# Building a nanobody interface on a mixed-charge deaminase surface

How does a small binder hold a surface that changes character every few residues? This site on a CMP/dCMP-type deaminase domain-containing protein from Hyphomicrobiales puts acidic Glu, basic Arg and small greasy side chains side by side, with polar strand and loop residues around them. A binder must pair the charges and still fill the shallow nonpolar patches.

Target sequence: MTIDELMDRARAVAEESPNRVRKVGCAMRAANGETLSGSNTFPRGVRDTEERHAGDGRFIWMEHAERGVLLAAARRGLCTEGATMATTLYPCIDCARAIVGAGVTHLITPEPDFSEPSWGEAFRISRVILDEGGVRFTAHASATLAPLAPVAPAPKLYDLR

The binder is a nanobody, numbered sequentially along its chain rather than by an antibody scheme.

Starting binder sequence: DVQLQASGGGSVQAGGSLRLSCVASQNVLDFISVGWYRQVPGSQRERVALISEIGINTAGSVEGRFTISRDNAKNSIYLQMNNLKPEDSAVYYCRALLSKKYWGQGTQVTVSS

A model of the two together, with the target as the first chain:
């Protein structure tokens, strides 16, 4: 599976996200060639209720696509050391740590916008984590999925997790 | 290519139950995801329930009433629909994701008050 095909899969699974504001997809190819993909969604067994979409609910109740895929790999006993990961959005700080910690060596995303007021600082920190963790980065010029609704200012990352 | 054959629709009174079935032309565990979507005339198709590689999700509007499942031995995907309401009336489509999206033909569900 090529990098372009992996990104195409990430985009396809992003559409499956129940997130009403921002849908994110992730596709990972393990070193053994096995692939695993998913979107930002409620963890297995966590209910998708109307109240959980209101306010900060999407930050509280939903898991990020990257971490969801890594956790699914853990549940399957799929080794993540040396894996290649494609995501439709640059990772947050928490996911950057998880990517490094899982031994992912190659990350493909759209170019992050470091000047964006709500997320730019978090993306800059994520870049530092990924660079120090030895994760090779490839910018994929494919269009980023637009938000489905106006994006409210994000809460501070440290206040939620 | 992949073929999906949906069935099990029909007319039912509010509060009733139906079970939709979708038979695939290949092993359903090979799909990246399988799901049920629904559409009323003039609206976009909306996700009802999905089994993905990382979990199972059910739309909030049907949570607790609808359950998606699959049976690999029968190459089948199911939607158990309980406590049906008139607003659940729609054409229901099964969907599978592999190299691309594959859709079944729709099956009509009509819920009378």
């Amino acid at each position: 599976m090529t990098i372009d095909e992996l990104m195409d899969r990430a985009r396809a699974v992003a559409e499956e996200s129940p997130n009403r504001v921002r849908k994110v997809g992730c596709a990972m190819r393990a070193a053994n060639g096995e692939t695993l993909s998913g979107s930002n969604t409620f963890p297995r067994g966590v209910r998708d209720t109307e109240e959980r979409h209101a306010g900060d609910g999407r930050f509280i109740w939903m898991e990020h696509a990257e971490r969801g895929v890594l956790l699914a790999a853990a549940r399957r006993g799929l080794c993540t050391e040396g894996a290649t990961m494609a995501t439709t959005l640059y990772p947050c700080i928490d996911c950057a740590r998880a990517i490094v910690g899982a031994g992912v060596t190659h990350l493909i995303t759209p170019e992050p916008d470091f000047s964006e007021p709500s997320w730019g600082e978090a993306f800059r920190i994520s870049r530092v984590i990924l660079d120090e963790g030895g994760v090779r980065f490839t910018a994929h010029a494919s269009a980023t999925l637009a938000p489905l609704a106006p994006v409210a200012p994000a809460p501070k990352l440290y206040d939620l997790r | 290519d992949v073929q999906l054959q949906a069935s099990g629709g029909g007319s039912v009174q509010a509060g009733g139950s139906l079970r939709l079935s979708c038979v695939a032309s290949q092993n359903v565990l090979d799909f990246i995801s399988v799901g049920w979507y629904r559409q009323v005339p003039g609206s976009q198709r909306e996700r009802v329930a999905l089994i993905s590689e990382i979990g199972i999700n059910t739309a909030g509007s049907v949570e607790g009433r609808f359950t998606i499942s699959r049976d690999n031995a029968k190459n089948s995907i199911y939607l158990q629909m309980n406590n049906l309401k008139p607003e659940d009336s729609a054409v229901y489509y099964c969907r599978a994701l592999l190299s691309k999206k594959y859709w079944g033909q729709g099956t009509q569900v009509t819920v009378s008050s």

Every structure and every outcome described here comes from a prediction model, not from a laboratory measurement.

At the start, CDR1 and CDR3 of the binder face target helix residues Arg9, Ala12, Glu15 and Glu16. CDR2 reaches target residues Leu36 to Thr41, Val69, Ala72 and Arg76.

## Ile32→Tyr + Leu50→Ile + Asn57→Tyr

What happens when two positions gain an aromatic ring and a third changes only its shape? In the starting binder, CDR1 Ile32 packs against target Arg9, CDR2 Leu50 lies on Glu16, and CDR2 Asn57 hydrogen-bonds to Thr41.

The trio is predicted to impair binding, so the starting design stays the current lead. Tyr32 and Ile50 keep their old partners, while Tyr57 leaves Thr41 for Pro18 and Asp48. The binder's Arg47 also comes close to target Lys23, and that like-charge proximity may be part of the cost.

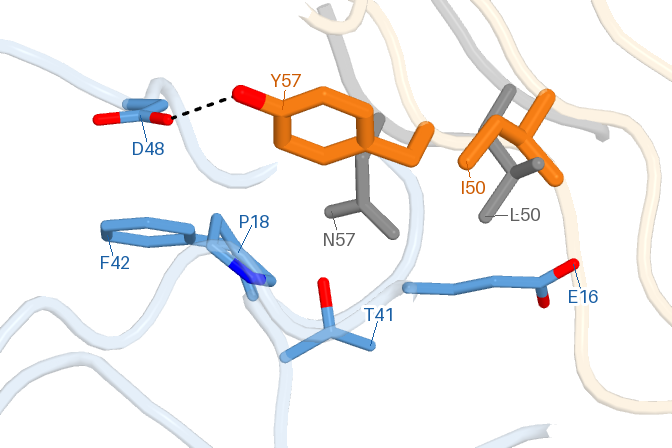
Asn57→Tyr and Leu50→Ile, with the old side chains in gray, the new ones in orange and target residues Glu16, Pro18, Thr41, Phe42 and Asp48 in blue. Dashes in these pictures mark polar contacts in a single prediction; the discussion ignores those that don't recur across predictions.

## Ile32→Val + Ile56→Glu

Can CDR1 give up a little bulk while CDR2 swaps a greasy side chain for an acidic one? Ile32 packs on target Arg9, and Ile56 only grazes target Arg44.

This pair is predicted to be beneficial, and Val32 and Glu56 both enter the current lead. Val32 still packs on Arg9, whereas Glu56 makes no lasting contact. The contacts therefore don't explain the gain, though an acidic side chain plausibly suits the neighborhood of Arg44 better than a greasy one.

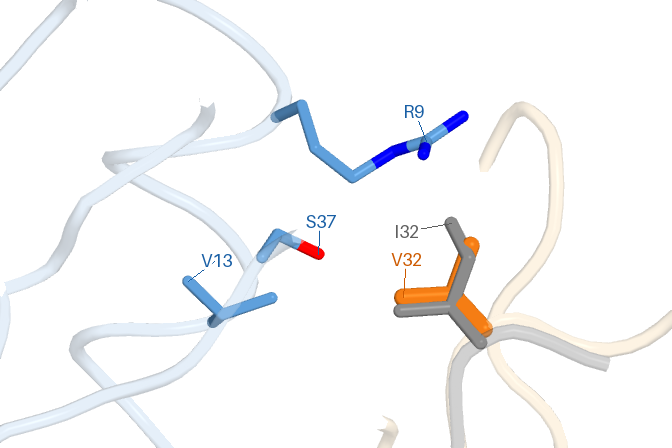
Ile32→Val, shown with target residues Arg9, Val13 and Ser37.

## Gly55→Asn + Asn57→Gln

Does more hydrogen-bonding capacity in CDR2 help? Gly55 has no steady partner on the target, and Asn57 now hydrogen-bonds to target Asp48.

The substitutions are predicted to be neutral, and the current lead is unchanged. Asn55 hydrogen-bonds to Thr41 and to the backbone of Phe42, and packs on Arg44. Gln57 bonds to Thr41 and the backbone of Glu16, but no longer to Asp48, and the binder's Arg47 loses its salt bridge there too. The polar gains and losses may simply offset each other.

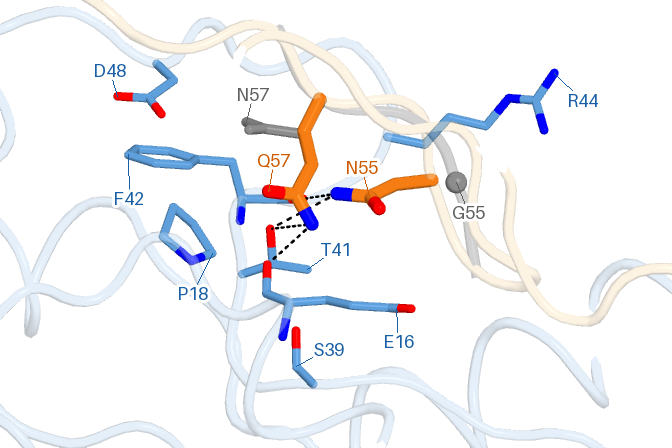
Asn57→Gln and Gly55→Asn, shown with target residues Glu16, Pro18, Ser39, Thr41, Phe42, Arg44 and Asp48.

## Ser33→Ala + Ser52→Pro + Ala59→Leu

How much do three small residues matter? CDR1 Ser33 hydrogen-bonds to target Glu16, while CDR2 Ser52 and Ala59 lie only at the fringes of Glu16 and Asp48.

Together these substitutions are expected to reduce affinity severely, and none is kept. The model no longer places the binder with confidence, so there are no new contacts to interpret. Alanine cannot replace the serine's hydrogen bond, which may contribute, but the three effects cannot be separated.

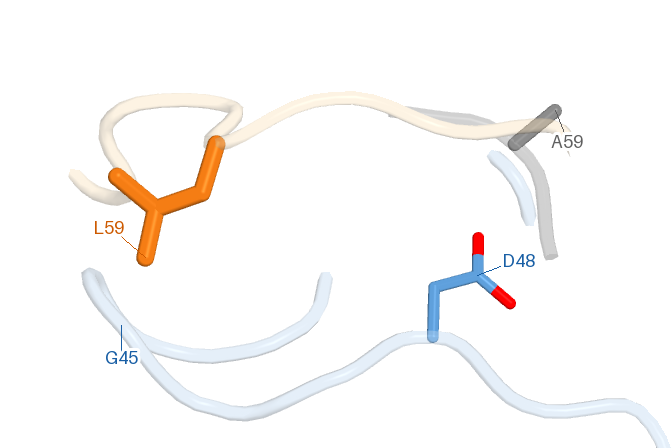
Ala59→Leu, with the variant laid onto the earlier design's pose, beside target residues Gly45 and Asp48.

## Glu53→Gly + Leu97→Tyr

What if CDR2 loses an acidic side chain while CDR3 gains a ring? Glu53 packs on target Leu36, hydrogen-bonds to Ser37 and its backbone, and uses its own backbone to bond Arg76. Leu97 packs on Ala12.

The pair is far inferior by the score, and the current lead stands. No trustworthy placement emerges, so the fate of each contact is unknown. Glycine has no side chain with which to hold Ser37, a likely part of the loss.

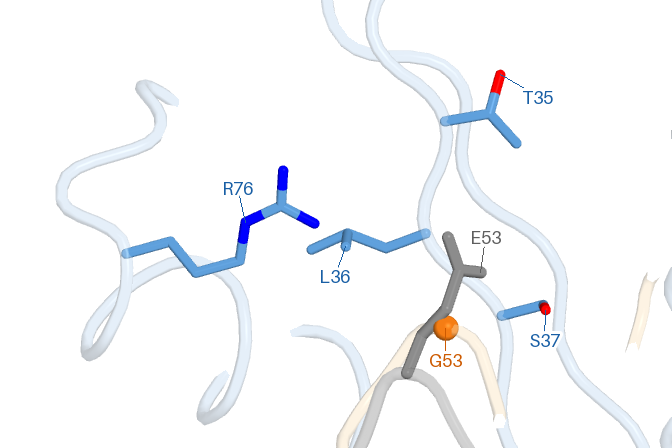
Glu53→Gly, shown with target residues Thr35, Leu36, Ser37 and Arg76.

## Ile54→Val + Arg95→Tyr + Lys101→Arg

Can CDR3 trade one of its charges for an aromatic ring? Arg95 forms a salt bridge with target Glu16, and Lys101 forms one with Glu15. In CDR2, Ile54 packs on Gly38, Val69 and Ala72.

The trio is predicted to improve binding, so Val54, Tyr95 and Arg101 join the current lead. Tyr95 both packs on and hydrogen-bonds to Glu16, Arg101 packs on Ala12 and Glu15, and Val54 rests on Gly38, Gly68 and Val69. Glu53 also gains a salt bridge with Arg76. Tyrosine's mix of ring and polar hydroxyl may suit Glu16, but credit belongs to the group.

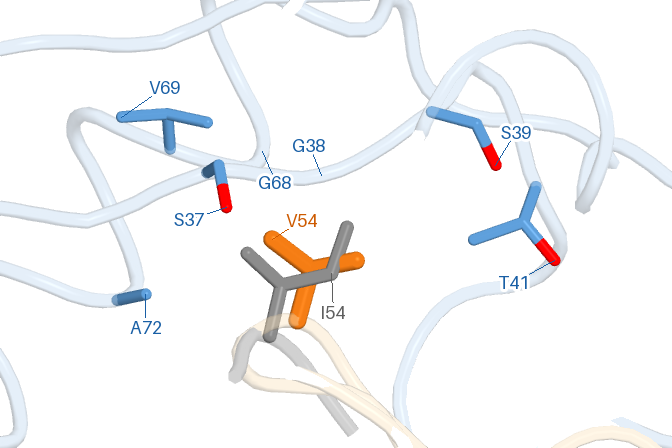
Ile54→Val, shown with target residues Ser37, Gly38, Ser39, Thr41, Gly68, Val69 and Ala72.

## Leu50→Trp + Tyr95→Phe

What does a larger ring in CDR2 do when a CDR3 ring loses its hydroxyl? Leu50 packs on target Glu16, and Tyr95 packs on and hydrogen-bonds to the same residue.

The pair is expected to reduce affinity by a large margin, leaving the current lead as it was. Trp50 moves to Pro18, and Phe95 hardly meets Glu16. The binder's Arg47 drops its salt bridge with Asp48. Phenylalanine offers an acidic residue no hydrogen bond, which probably hurts, though Trp50 may share the blame.

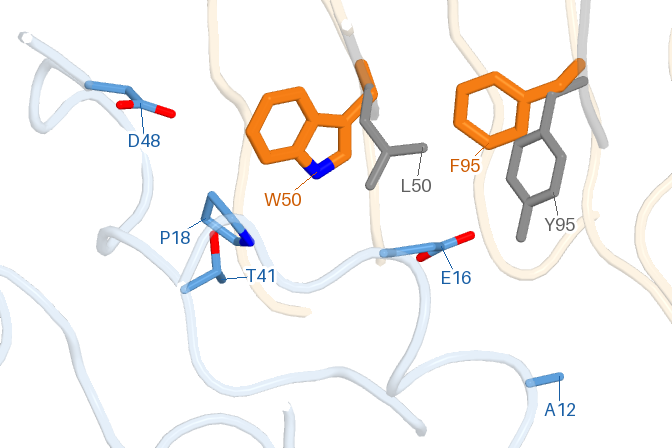
Leu50→Trp and Tyr95→Phe, shown with target residues Ala12, Glu16, Pro18, Thr41 and Asp48.

## Ser52→Gly + Glu53→Arg

Would a basic side chain serve where CDR2 now carries an acidic one? Glu53 packs on target Leu36, bonds to Ser37 and its backbone, and pairs with Arg76. Neighboring Ser52 only brushes Glu16.

By the score this version is much inferior, and neither substitution is retained. The predicted placement is too uncertain to read contacts from. Arginine facing Arg76 would set like charges together, a plausible main problem, with the effect of Gly52 unresolved.

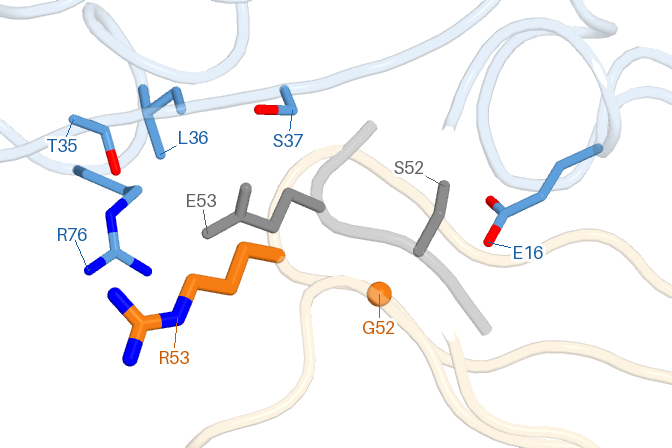
Glu53→Arg and Ser52→Gly, shown with target residues Glu16, Thr35, Leu36, Ser37 and Arg76.

## Leu50→Tyr + Gly55→Trp

Can two large aromatic residues in CDR2 cover more of the target? Leu50 packs on Glu16, and Gly55 lightly meets Arg44.

They are predicted to be strongly deleterious, so the current lead holds. Trp55 does spread over Thr41, Pro43, Arg44 and Gly68, but Tyr50 only skims Thr41 and Phe42. Salt bridges from binder Arg47 to Asp48 and from Glu53 to Arg76 disappear. The added bulk may be bought at the price of those charge pairs.

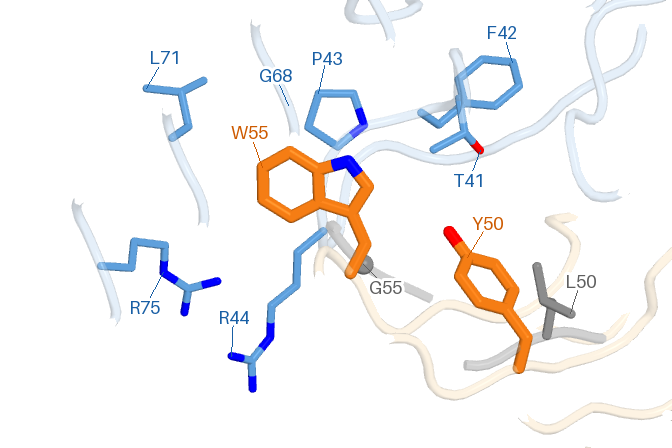
Gly55→Trp and Leu50→Tyr, shown with target residues Thr41, Phe42, Pro43, Arg44, Gly68, Leu71 and Arg75.

## Gly55→Asp + Asn57→Ile

Does an acidic residue near target Arg44 make up for a greasy one near Asp48? Gly55 just reaches Arg44, while Asn57 packs on Pro18 and Asp48 and hydrogen-bonds to the latter.

The round is predicted to impair binding, and the current lead carries on unaltered. Asp55 packs on Arg44, but Ile57 shifts to Thr41. Isoleucine's side chain cannot hydrogen-bond to Asp48, a reasonable suspect, and Glu53 also loses its salt bridge with Arg76.

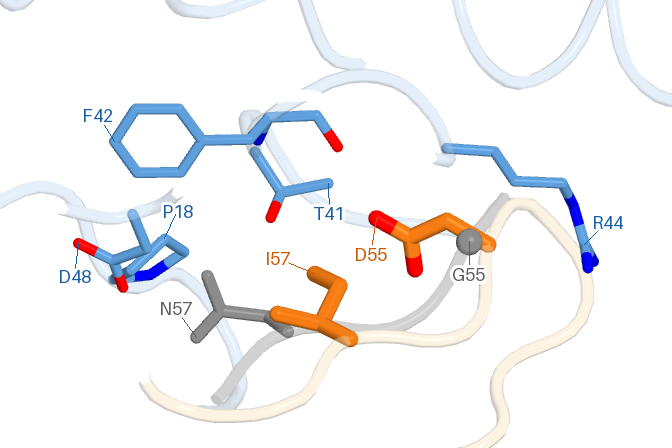
Asn57→Ile and Gly55→Asp, shown with target residues Pro18, Thr41, Phe42, Arg44 and Asp48.

## Asn57→Leu + Leu97→Met

What if CDR2 becomes greasier and CDR3 more elongated? Asn57 packs on target Pro18 and Asp48 and hydrogen-bonds to Asp48, while Leu97 packs on Val13.

The result is inferior by the score, and both original residues remain. Leu57 keeps only Pro18, and Met97 touches Arg9 as well as Val13. Glu56 gains a salt bridge with target Arg44, but the binder's Arg47 loses its own with Asp48. Less polar contact at Asp48 probably outweighs the extra packing.

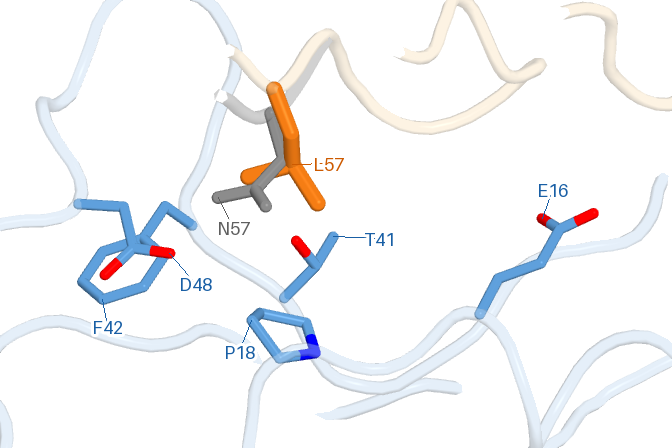
Asn57→Leu, shown with target residues Glu16, Pro18, Thr41, Phe42 and Asp48.

## Ser33→Ile + Leu50→Ile + Leu97→Lys

Can a new positive charge in CDR3 exploit the acidic helix while CDR1 turns greasy? Ser33 hydrogen-bonds to target Glu16, Leu50 packs on it, and Leu97 lies on Val13.

The trio is expected to reduce affinity greatly, so nothing carries forward. Lys97 does form a salt bridge with Glu15 and packs on Ala12 and Glu16. Ile33 packs on Val13 and Glu16 without the hydrogen bond, and Ile50 scarcely reaches Glu16. One new charge pair seems not to repay the polar contacts lost, including the salt bridge from binder Arg47 to Asp48.

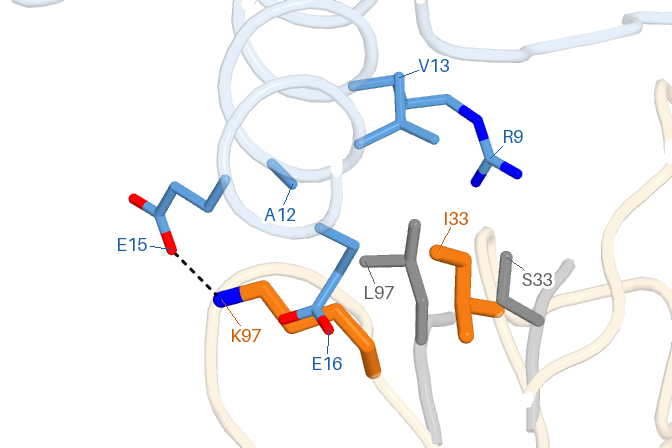
Leu97→Lys and Ser33→Ile, shown with target residues Arg9, Ala12, Val13, Glu15 and Glu16.

## Val32→Pro + Gly55→Asn

What follows when CDR1 takes a proline and CDR2 an amide? Val32 packs on target Arg9, and Gly55 has only a marginal contact with Arg44.

This combination is superior by the score, and Pro32 and Asn55 become part of the current lead. Asn55 hydrogen-bonds to Thr41 and to the backbone of Phe42, and packs on Arg44. Pro32 has only slight contact with Arg9 and Ser37. The new polar contacts are the likelier source of the gain, but proline's share is not isolated.

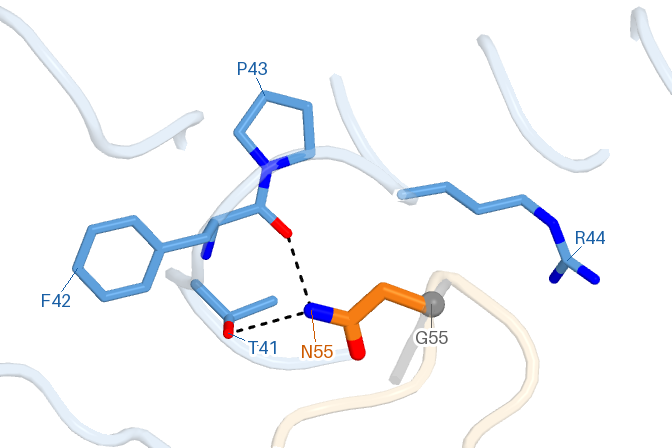
Gly55→Asn, shown with target residues Thr41, Phe42, Pro43 and Arg44.

## Leu97→Lys + Ser99→Arg

Would two basic residues in CDR3 suit a helix rich in acids? Leu97 packs on target Arg9, Ala12 and Val13, and Ser99 sits at the margin of Arg9.

The pair is predicted to be severely deleterious, and the current lead keeps Leu97 and Ser99. Lys97 pairs with Glu15 and packs on Ala12 and Glu16, but leaves Val13. Arg99 finds only glancing contact with Asp8 and Ala12. Adding positive charge near Arg9 while giving up greasy packing may explain the drop.

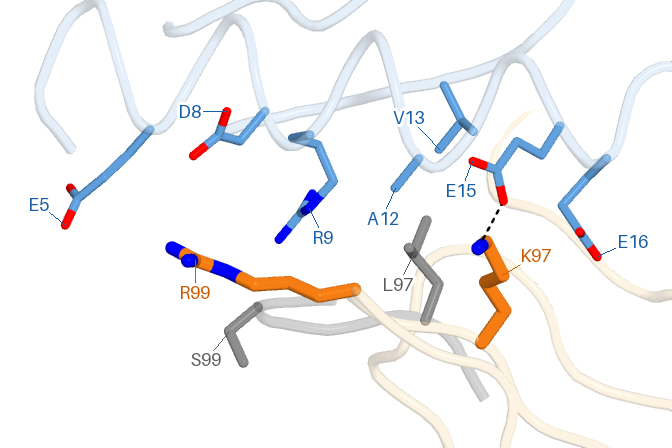
Leu97→Lys and Ser99→Arg, shown with target residues Glu5, Asp8, Arg9, Ala12, Val13, Glu15 and Glu16.

## Pro32→Leu + Val54→Ile + Tyr95→Arg

Is more grease in CDR1 and CDR2, plus a charge in CDR3, a better balance? Pro32 lightly meets target Arg9 and Ser37, Val54 packs on Gly38 and Val69, and Tyr95 packs on and hydrogen-bonds to Glu16.

The three are predicted to impair binding, and the current lead is unmoved. Leu32 packs on Arg9, Ile54 covers more residues, among them Thr41 and Ala72, and Arg95 forms salt bridges with Glu15 and Glu16. Yet Glu53 loses its salt bridge with Arg76, and the binder's Arg47 loses Asp48. Those lost charge pairs may cancel the gains.

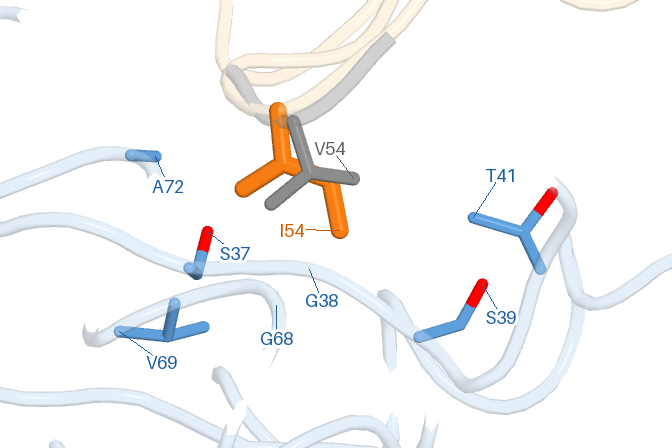
Val54→Ile, shown with target residues Ser37, Gly38, Ser39, Thr41, Gly68, Val69 and Ala72.

## Pro32→Val + Leu50→Phe + Leu98→Tyr

How does the interface take a ring in CDR2 and another in CDR3, with valine in CDR1? Pro32 grazes target Arg9 and Ser37, Leu50 packs on Glu16, and Leu98 bonds to Arg9 through its backbone.

The model expects much weaker binding, and all three are dropped. Val32 packs on Arg9 and Phe50 stays on Glu16, but Tyr98 loses the backbone hydrogen bond. Asn57 and the binder's Arg47 also let go of Asp48. The extra size of the rings may disturb these polar contacts.

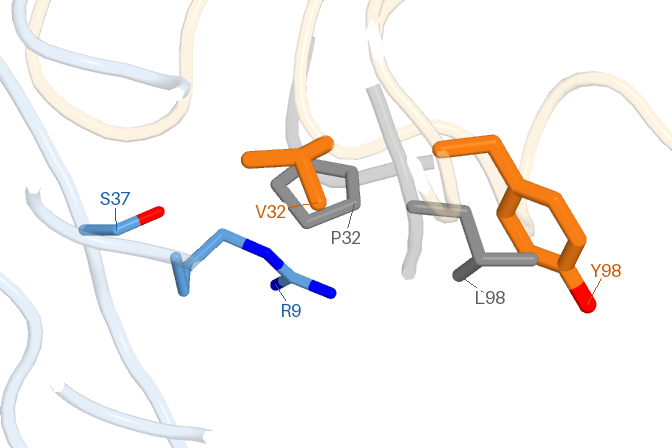
Pro32→Val and Leu98→Tyr, shown with target residues Arg9 and Ser37.

## Pro32→Trp + Ala59→Asn + Leu98→Glu

Can a large CDR1 ring gain ground beside two new polar side chains? Pro32 has slight contact with target Arg9 and Ser37, Ala59 sits at the edge of Asp48, and Leu98 bonds to Arg9 through its backbone.

The score places this round far below the current lead, which persists. Trp32 packs on Met1, Arg9, Thr35 and Ser37, Asn59 stays marginal, and Glu98 keeps the backbone bond. Asn57 loses its hydrogen bond to Asp48, and Leu97 its packing on Arg9. These losses look small for so large a drop, so the contacts explain it only in part.

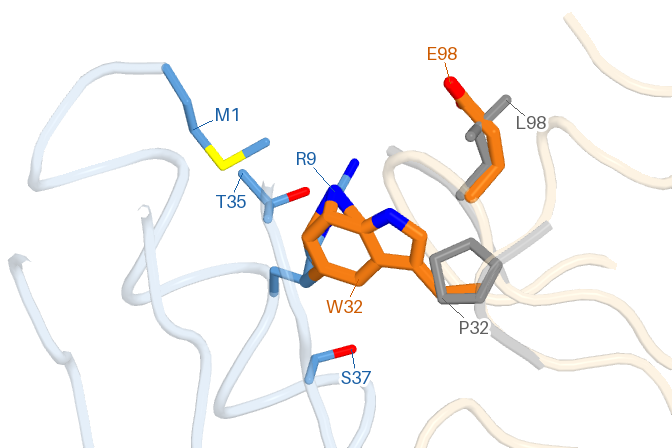
Pro32→Trp and Leu98→Glu, shown with target residues Met1, Arg9, Thr35 and Ser37.

## Leu50→Asn + Glu53→Asp

Can CDR2 keep its acid but shorten it, while turning polar at position 50? Leu50 packs on target Glu16. Glu53 packs on Leu36 and Arg76, bonds to Ser37 and its backbone, and forms a salt bridge with Arg76.

The pair is predicted to be deleterious, and neither enters the lead. Asn50 hydrogen-bonds to Glu16. Asp53 retains the salt bridge and the bond to Ser37's backbone, but loses the other bond to Ser37 and its packing on Arg76. The shorter side chain probably fills this spot less well.

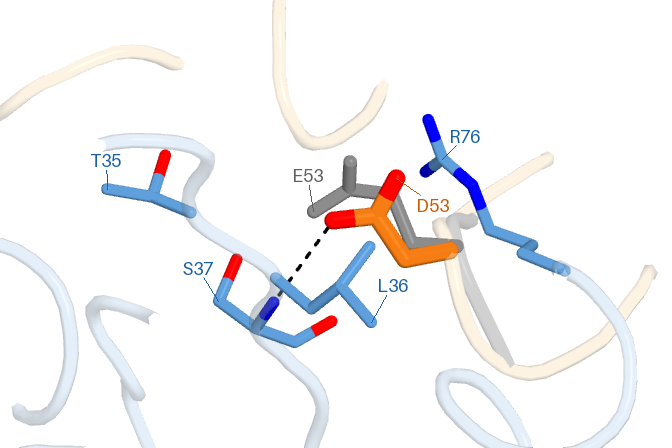
Glu53→Asp, shown with target residues Thr35, Leu36, Ser37 and Arg76.

## The best design and what this target wants

Which design leads at the end? It is the starting nanobody with Ile32→Pro + Ile54→Val + Gly55→Asn + Ile56→Glu + Arg95→Tyr + Lys101→Arg, predicted to bind far better than the start.

Final binder sequence: DVQLQASGGGSVQAGGSLRLSCVASQNVLDFPSVGWYRQVPGSQRERVALISEVNENTAGSVEGRFTISRDNAKNSIYLQMNNLKPEDSAVYYCYALLSKRYWGQGTQVTVSS

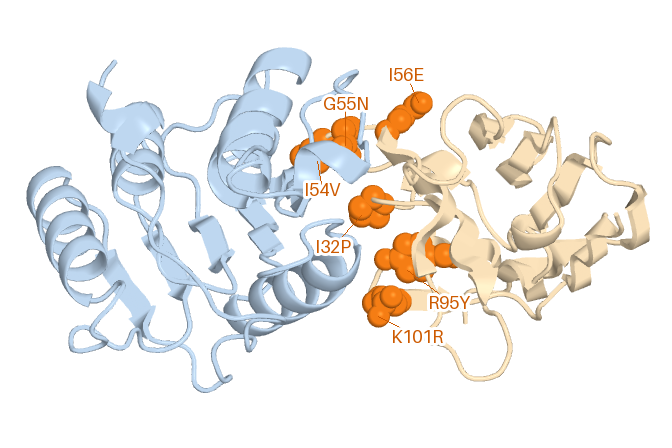
The whole final complex, with the target pale blue, the binder pale orange and the side chains that differ from the start as orange spheres.

What, then, do the predictions favor? In CDR2, an acid as long as Glu at 53, to engage target Ser37 and Arg76: Gly, Arg and Asp all appear in losing rounds. They favor Asn at 55 for Thr41 and Phe42, and a polar amide at 57 near Asp48, where Tyr, Ile and Leu accompany losses and Gln is part of a neutral round. Leu50 outlasts aromatic, polar and branched replacements, and compact Val54 belongs to a winning trio.

In CDR3, they favor Tyr95 against Glu16, a greasy Leu97 over Ala12 and Val13, and Arg101 beside Glu15. In CDR1, Ser33 holds Glu16, and Pro32 outlasts bulkier choices.

What is best avoided? Chiefly, extra bulk or new charge that costs existing polar pairs, especially those at Asp48 and Arg76. Since substitutions are always tested together, these single-position lessons remain tentative.